# Reading a nanobody interface on phosphoribosylpyrophosphate synthetase

The target is a Bacteroidota phosphoribosylpyrophosphate synthetase, or possibly one domain of it: MEKTNMDSLVTVLAAVEKLGFQSQFEVNGKNLVSLKTDQHFLSTEVKIAHYYRFEGESSPDDSSIMYAIECNTGEKGTLIDGYGPSANLETANFITTVNSIKK

The binder starts as this nanobody: EVQLVESGGGLVQPGGSLTLSCAASGFIFSEALLAWYRQAPGKKRELVAGIESDGSIKYMDSVKGRFTISRDNAKNSVYLQMNSLRAEDTAVYYCAALGRSSSDPSKYRRYWGQGTLVTVSS

The two are predicted to dock like this:
């Protein structure tokens, strides 16, 4: 996985969208849900192509992380979460599960 | 409930100006990334301008020098000043926010307005 601290969130988001990561994902339970297509994906059905961490303005609690995700259907998009104490538990668990799966 | 309500769209002649406004509620505005996107008929939605909570700004190349994005955290509002408008700027313009809702601040989500139509024609 990649980490970058060179650019702002808006700049990186625009860049990954140009690479085809246009869908917006959210984790609900154990599934990644596309807000574009309303399709649901298990952790075995996706891979994380890149990730980017962004520092918060006033404290570490404001930090965020963006995952560029490719689904087995070819759908590409982003999943954005808080980092550290503000991280969403369902999202963090989903990402951990994805990372633990070997190809 | 998160709401983003755009206003200021309309018909304008080439070379004219418009100011788009977006009033927001239901999320932590001061920490949010705010953006304007546009979608012309038959084209993909594209980022026009974005402004982060720290004031960092991005413009698409074709609007640099003509458009200005700004935010007013006291009014929970984001603006797009559009000058020197061209026919290719014709599109539905969407206000977007990336942030945490006030009712469920554990999740980041991108929120969208309904869009406001800008038509540039003679």
């Amino acid at each position: 996985m990649e980490k970058t601290n060179m650019d702002s969130l808006v700049t990186v988001l625009a860049a990954v969208e140009k690479l085809g990561f246009q869908s917006q994902f959210e984790v609900n339970g154990k599934n990644l849900v596309s807000l574009k297509t309303d399709q649901h994906f298990l952790s075995t059905e996706v891979k994380i192509a890149h990730y980017y961490r962004f520092e918060g303005e006033s404290s570490p609690d404001d930090s965020s992380i963006m995952y560029a995700i490719e689904c087995n259907t070819g759908e590409k998009g982003t999943l954005i979460d808080g980092y550290g104490p503000s991280a969403n538990l369902e999202t963090a668990n989903f990402i951990t599960t994805v990372n633990s799966i070997k190809k | 409930e998160v709401q983003l309500v755009e206003s200021g769209g309309g018909l304008v002649q080439p070379g004219g100006s418009l100011t788009l406004s977006c009033a927001a509620s239901g999320f932590i505005f001061s920490e949010a990334l705010l953006a304007w996107y546009r979608q012309a008929p038959g084209k993909k939605r594209e980022l026009v301008a974005g402004i982060e909570s720290d004031g960092s700004i991005k413009y698409m190349d074709s609007v640099k020098g003509r458009f200005t994005i700004s935010r007013d955290n006291a009014k929970n509002s984001v603006y797009l000043q559009m000058n020197s408008l061209r026919a290719e700027d014709t599109a539905v313009y969407y206000c977007a926010a990336l942030g945490r809702s006030s009712s469920d601040p554990s999740k980041y989500r991108r929120y969208w307005g309904q869009g406001t139509l800008v038509t540039v024609s003679s």

The site includes a target helix carrying L9, V10, L13, A14 and E17, strands carrying Q24, E26, V27 and T78 through G82, and the nearby N88 and E90. The nanobody meets the helix mainly with CDR1, CDR2 and its framework, while CDR3 reaches across the rest. Numbering is sequential along each chain and follows no antibody scheme.

All structures and binding outcomes here come from a model, and none is measured. Each mutant is made from the best design so far and compared with it.

## The strands and the start of the helix

What happens with S56N/R110Y? Binder S56 grazes target S8, while R110 lies against target L13 and Q24 and forms a salt bridge with E17.

Result: Predicted binding is stronger, and both mutations are carried forward. N56 rests against S8, and Y110 contacts target Q24, L35 and I80 and hydrogen-bonds to T78. A ring with a polar tip may suit this partly hydrophobic patch, though either mutation could supply the gain.

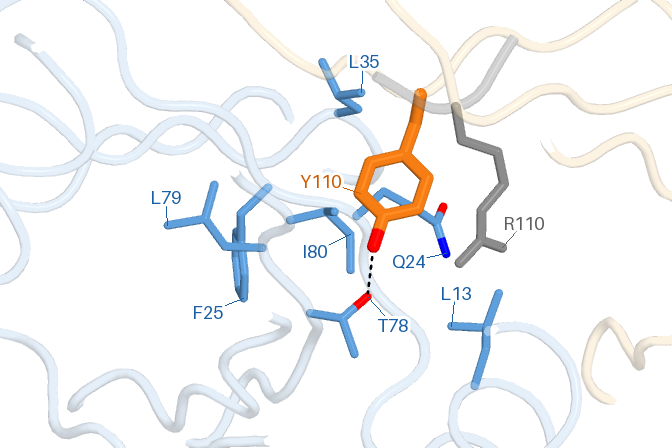
R110Y, with the old side chain gray, the new one orange and target residues including Q24, L35, T78 and I80 blue. In every panel, a dashed line is a polar contact in that particular model; some don't hold up in repeat predictions, and the text doesn't count them.

How does S106Y/K107I fare? Binder S106 hydrogen-bonds to target N88. K107 touches N88 too, hydrogen-bonds to the target's V27 backbone and pairs with E90.

Result: There is a large predicted loss, with no reliable placement of the binder. Isoleucine can make neither of lysine's polar bonds, a plausible cause, although the bulky tyrosine may contribute.

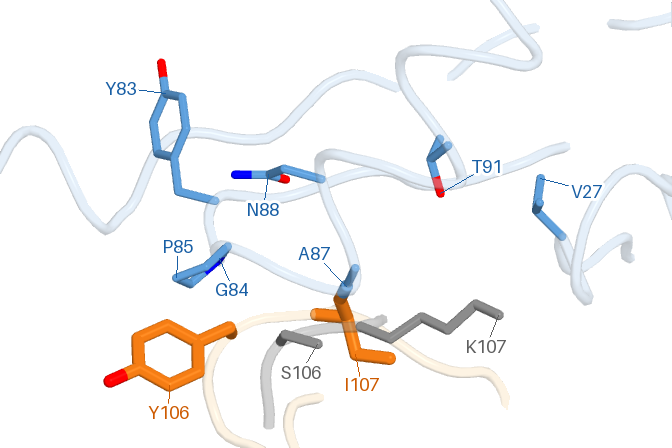
S106Y/K107I beside target V27, P85, N88 and T91.

What does E52L/K58M do? Binder E52 hydrogen-bonds to target S8 and the backbone of L9 and V10, while K58 leans on V10.

Result: Predicted affinity is far lower, and the binding geometry is uncertain. Exposed backbone NH groups at the start of a helix generally favor an acidic neighbor, so leucine may be a poor match.

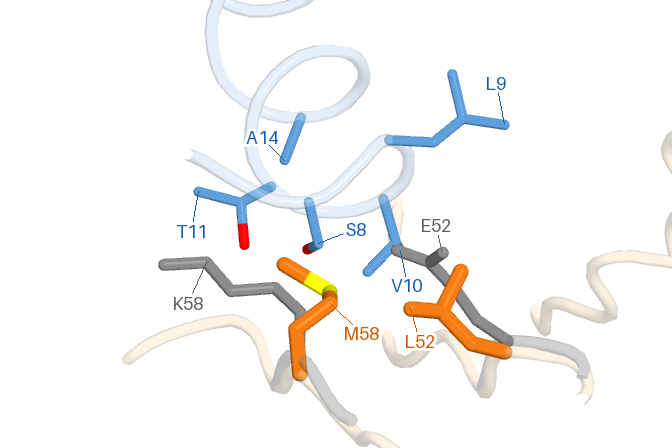
E52L/K58M overlaid on the earlier pose, near target S8, L9 and V10.

What about D54G/Y108R? Binder D54 sits against the like-charged target E57, and Y108 covers target I80, D81 and G82.

Result: The pair is predicted to be harmless but brings no gain, so it is not kept. G54 has no lasting contact, and R108 hydrogen-bonds to target S64. Reduced repulsion might offset lost packing, or both changes may matter little.

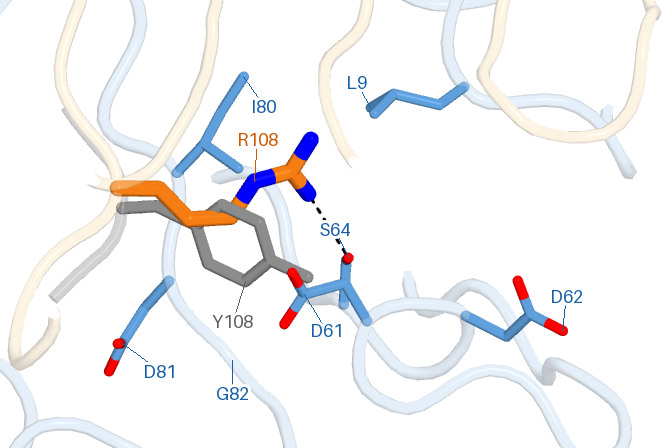
Y108R among target D62, S64, I80 and D81.

How does the interface respond to G50Y/S106H? Binder G50, in CDR2, only just reaches target V10, and S106 bonds to target N88.

Result: The mutant is predicted to weaken binding greatly, and no dependable pose emerges. Glycine has no side chain, so a ring in its place may crowd the helix, though the histidine's effect cannot be separated.

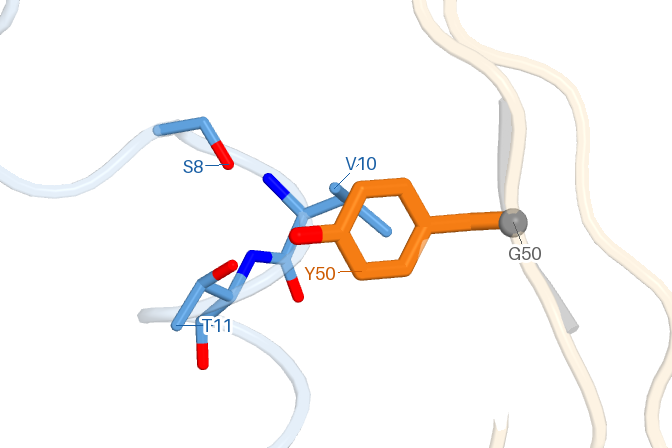
G50Y superimposed on the earlier pose, with target S8, V10 and T11.

And G50D/Y108R? Again binder G50 lies at the edge of target V10, while Y108 spans target I80 through G82.

Result: Predicted binding is weaker. D50 still only brushes V10, and R108 hydrogen-bonds to target S64 and the D62 backbone. The binder shifts, and its framework contact with target E17 passes from Y37 to R45. Since Y108R is tolerated alongside D54G, the likelier cause is aspartate beside the hydrophobic V10.

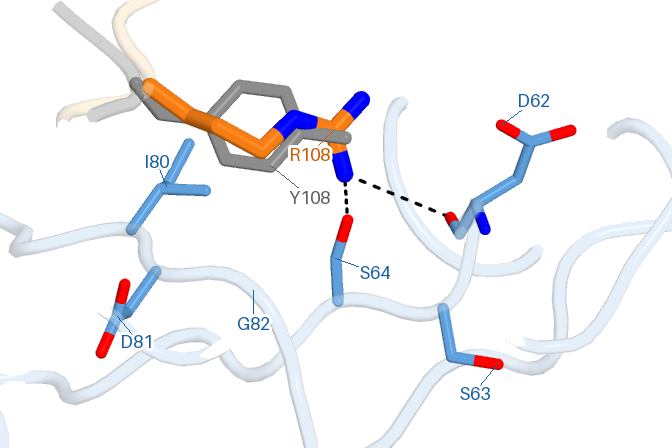
Y108R with target D62, S64, I80 and G82.

## CDR3 and its neighboring loops

What follows from R109M/Y110L? Binder R109 forms a salt bridge with target E26, and Y110 contacts target Q24, L35, T78 and I80.

Result: Predicted affinity is lower. M109 merely skims Q24, E26 and L35, while L110 makes a backbone hydrogen bond to Q24. The pose moves, drawing binder E52 off target V10. Losing the charge pair and the ring's packing may both count.

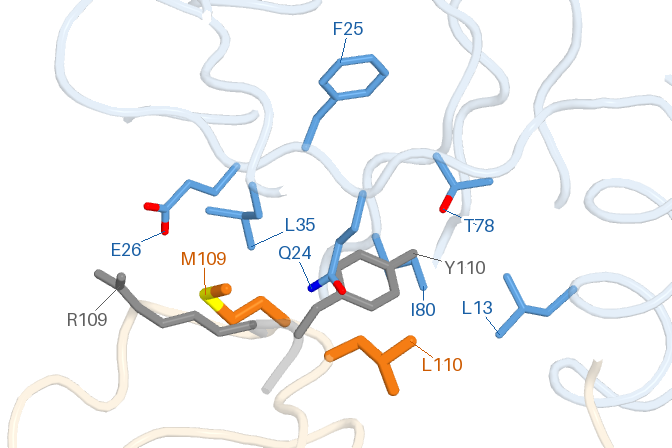
R109M/Y110L facing target Q24, E26, L35 and T78.

Where does K107Y/Y110H lead? Binder K107 engages target V27, N88 and E90, while Y110 occupies the patch around target Q24.

Result: The pair is predicted to be harmful. Y107 touches N88 and hydrogen-bonds to E90, but the salt bridge and V27 bond are gone, as is a bond from binder S106 to N88. H110 retains only Q24. Sparser contacts at either position could explain the loss.

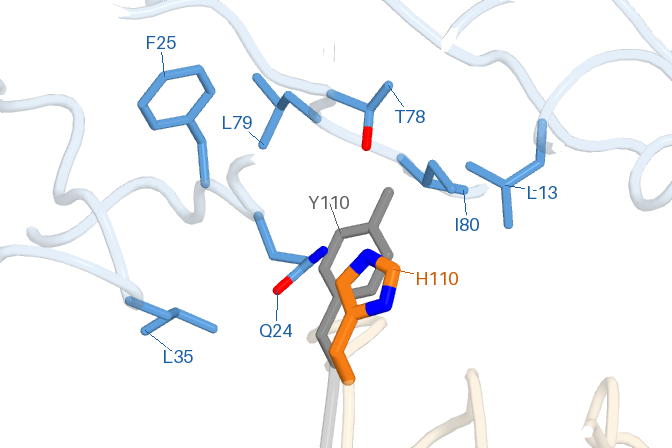
Y110H near target Q24, L35, T78 and I80.

What is the effect of L33W/K107V? Binder L33, in CDR1, nestles against target L9 and V10, and K107 bonds to target V27 and E90.

Result: Predicted binding is much weaker, and the binder cannot be placed with confidence. Tryptophan may be too large beside the helix, and valine lacks lysine's reach and charge.

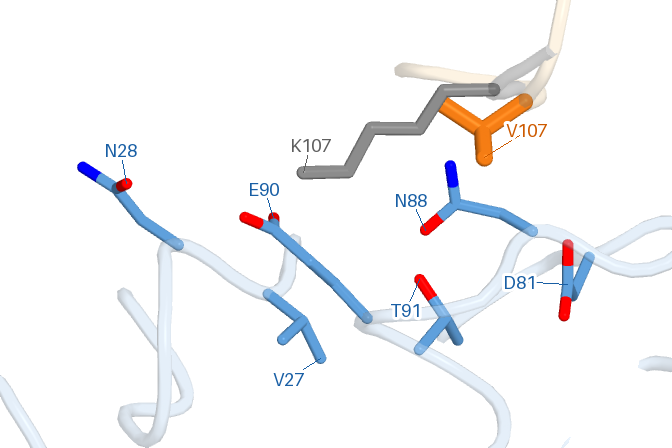
K107V overlaid on the earlier pose, near target V27, N88 and E90.

How does K58S/K107N compare? Both mutations remove a binder lysine, the first from target V10 and the second from target V27, N88 and E90.

Result: This is a predicted loss. S58 still touches V10, but N107 has no stable partner, and binder S106 loses its bonds to N88. New bonds from binder S53 and D54 to target E57 apparently do not compensate. K107 may help hold its part of CDR3 in place.

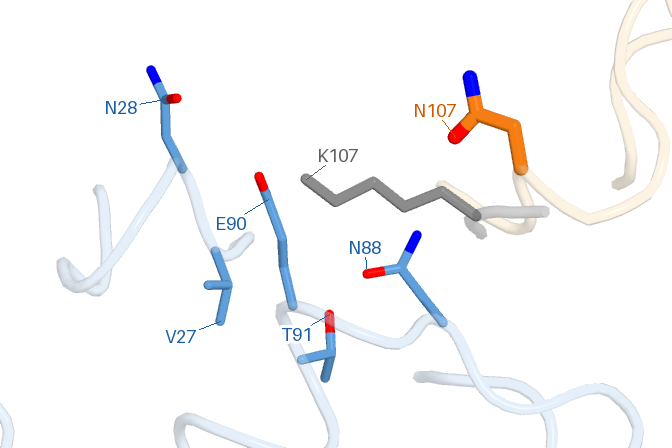
K107N with target V27, N28, N88 and E90.

What does S106L/Y108L change? Binder S106 hydrogen-bonds to target N88, and Y108 lies over target I80, D81 and G82.

Result: Predicted affinity is about the same, and the mutant is not kept. L106 makes only glancing contacts around N88, while L108 holds I80 and D81. The serine's bonds therefore seem dispensable, which casts more suspicion on K107I and G50Y in the earlier pairs.

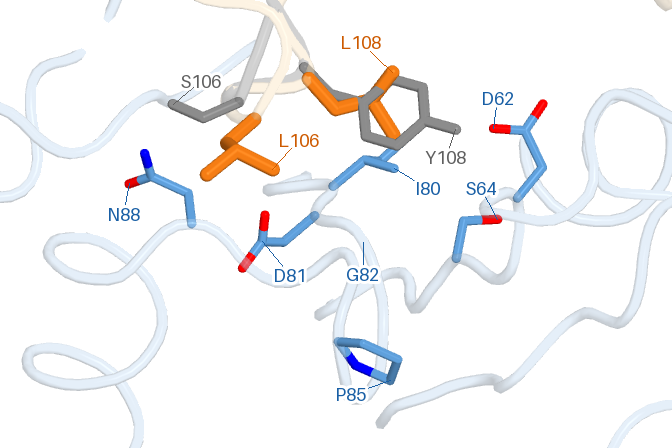
S106L/Y108L beside target I80, D81, G82 and N88.

## The helix face and the CDR3 contacts

How does G50R/R109L turn out? Binder G50 has marginal contact with target V10, and R109 pairs with target E26.

Result: The predicted loss is large, and no trustworthy pose is found. Arginine may not fit beside the helix, while leucine cannot form the salt bridge.

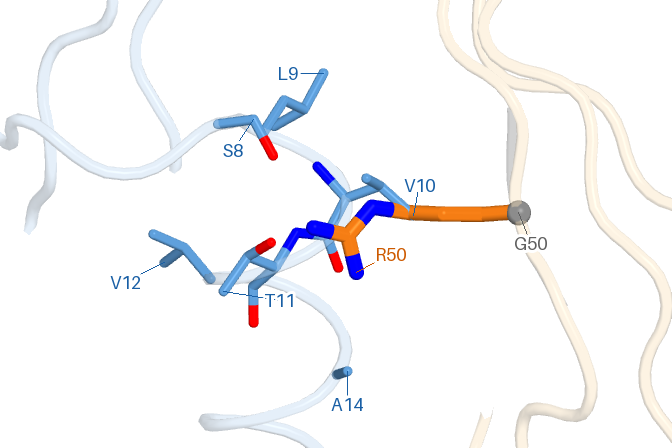
G50R superimposed on the earlier pose, near target V10, T11 and A14.

What comes of E52M/S106T? Binder E52 bonds to target S8, L9 and V10, and S106 to target N88.

Result: The mutations are predicted to weaken binding, and the geometry is too uncertain to read contacts. Because position 106 can accept leucine, removal of the acid at 52 is the more likely cause.

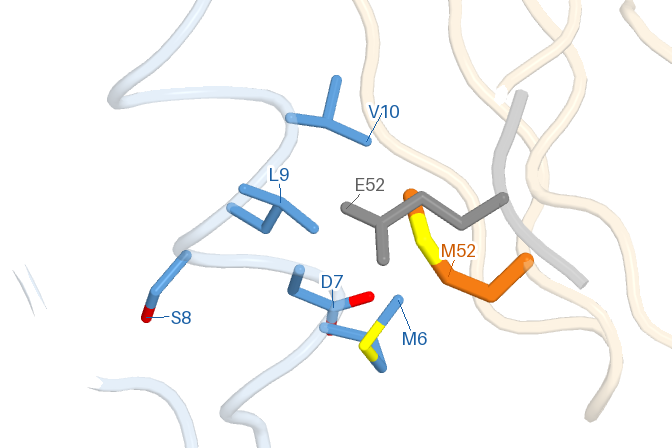
E52M with target M6, S8, L9 and V10.

What if the mutant is E52W/Y108R? Binder E52 sits at the start of the target helix, and Y108 on target I80 through G82.

Result: Predicted affinity is lower. W52 only grazes target M6 and E57, and R108 makes faint contacts. The binder shifts, gaining a salt bridge from K58 to target D7 but losing framework contacts with target A14 and E17. The bulky tryptophan may be displacing it.

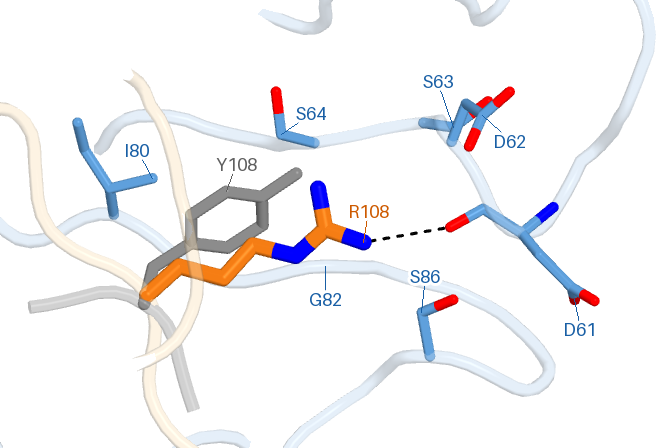
Y108R amid target D62, S64, I80 and S86.

How about E52T/R109N? Binder E52 hydrogen-bonds to target S8 through V10, and R109 meets the opposite charge of target E26.

Result: Predicted binding is far weaker, with no well-defined pose. Two charged residues become shorter and neutral, which may loosen separate parts of the interface at once.

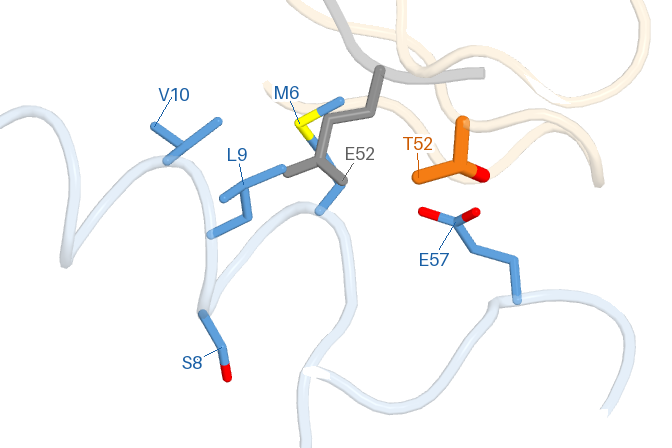
E52T near target S8, L9, V10 and E57.

What does L33Y/S106G bring? Binder L33 rests on target L9 and V10, while S106 bonds to target N88.

Result: The pair is predicted to be very harmful, and the binder's position is unresolved. As with tryptophan, a ring at 33 may be too bulky, and glycine could also make CDR3 more flexible.

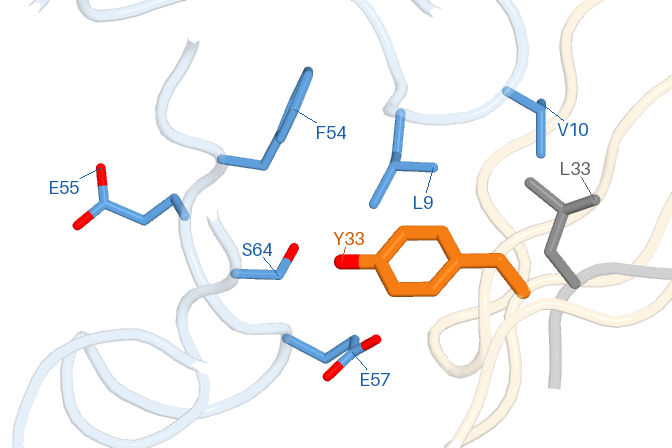
L33Y beside target L9, V10, F54 and E57.

## Around target I80 and V10

What happens with L98I/Y110Q? Binder L98 touches target I80, as does Y110, which also reaches target Q24, L35 and T78.

Result: Predicted binding is essentially unchanged, so neither mutation is kept. I98 stays on I80, Q110 keeps only Q24, and binder R109 gains contact with L35. The tyrosine thus seems replaceable, and the earlier losses with Y110L and Y110H may owe more to their partner mutations.

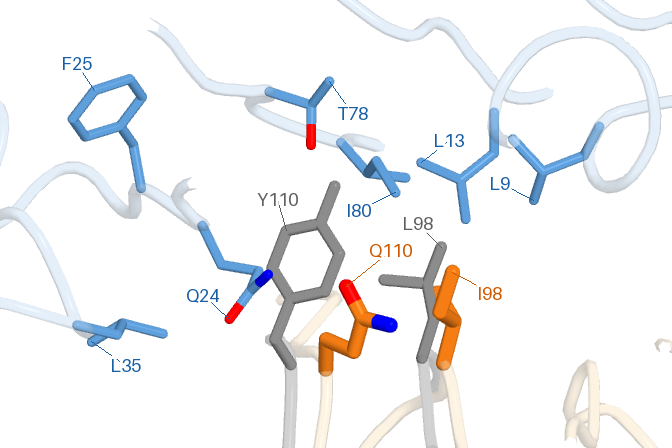
L98I/Y110Q with target Q24, L35, T78 and I80.

How does E52D/K58Y fare? Binder E52 hydrogen-bonds to target S8, L9 and V10, and K58 lies against V10.

Result: Predicted affinity is higher, and both mutations are carried forward. D52 touches V10 without the former hydrogen bonds, Y58 covers target V10 and A14, and binder L33 now reaches target L13. Broader packing along the helix may explain the gain. If position 52 needs an acid, its charge may matter more than those particular bonds.

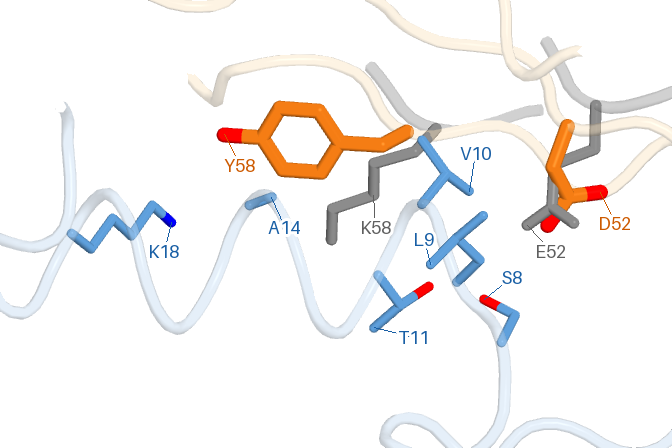
E52D/K58Y along target S8, V10, A14 and K18.

What does R100K/Y108W do? Binder R100 lightly touches target G82 and S86, and Y108 now contacts target S64, I80, D81 and G82.

Result: This is a predicted gain, and both mutations are kept. K100 has no persistent contact, W108 lies on S64, I80 and D81, and binder S106 loses its backbone bond to target N88. The larger ring may cover the surface better, but the contacts do not explain the improvement.

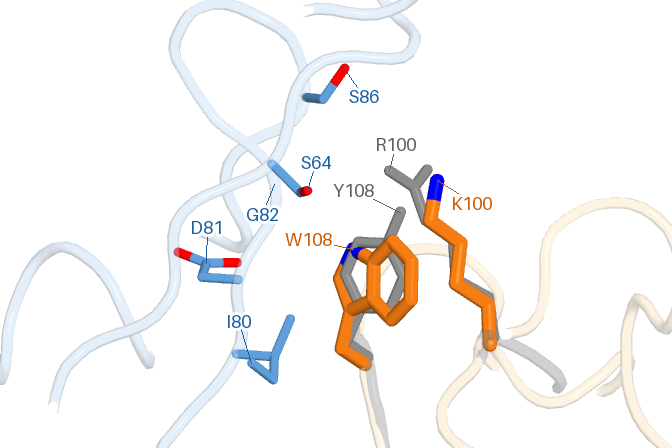
R100K/Y108W beside target S64, I80, D81 and S86.

## The whole interface

The best design overall carries E52D/S56N/K58Y/R100K/Y108W/R110Y: EVQLVESGGGLVQPGGSLTLSCAASGFIFSEALLAWYRQAPGKKRELVAGIDSDGNIYYMDSVKGRFTISRDNAKNSVYLQMNSLRAEDTAVYYCAALGKSSSDPSKWRYYWGQGTLVTVSS

Its predicted binding is far stronger than that of the starting nanobody, although confidence in the modelled interface is only moderate.

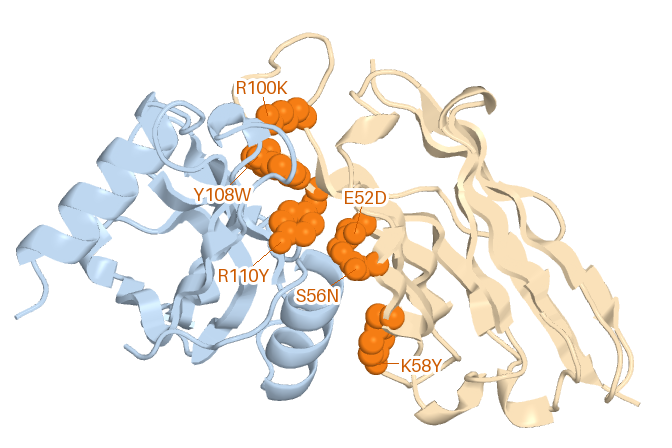
The final complex, with the target pale blue, the binder pale orange and side chains that differ from the start as orange spheres.

What does this target want from a binder? Every mutant carries two mutations, so preferences at single positions are inferences.

Along the target helix, the predictions favor leucine at binder position 33, glycine at 50 and an acid at 52, with the D52 and Y58 combination doing best. N56 adds contact with target S8, while the unmutated framework residues Y37 and L47 meet target E17 and A14.

In CDR3, they favor long, positive side chains at 107 and 109, facing target E90 and E26. Aromatic residues at 108 and 110 cover the strands in the best design, though both positions tolerate some alternatives. Leucine or isoleucine at 98 suits target I80, and 106 need not always be serine.

The changes to avoid are those that recur in predicted losses: aromatic bulk at binder position 33, large or charged side chains at 50, uncharged residues at 52, and removal of the positive charge at 107 or 109.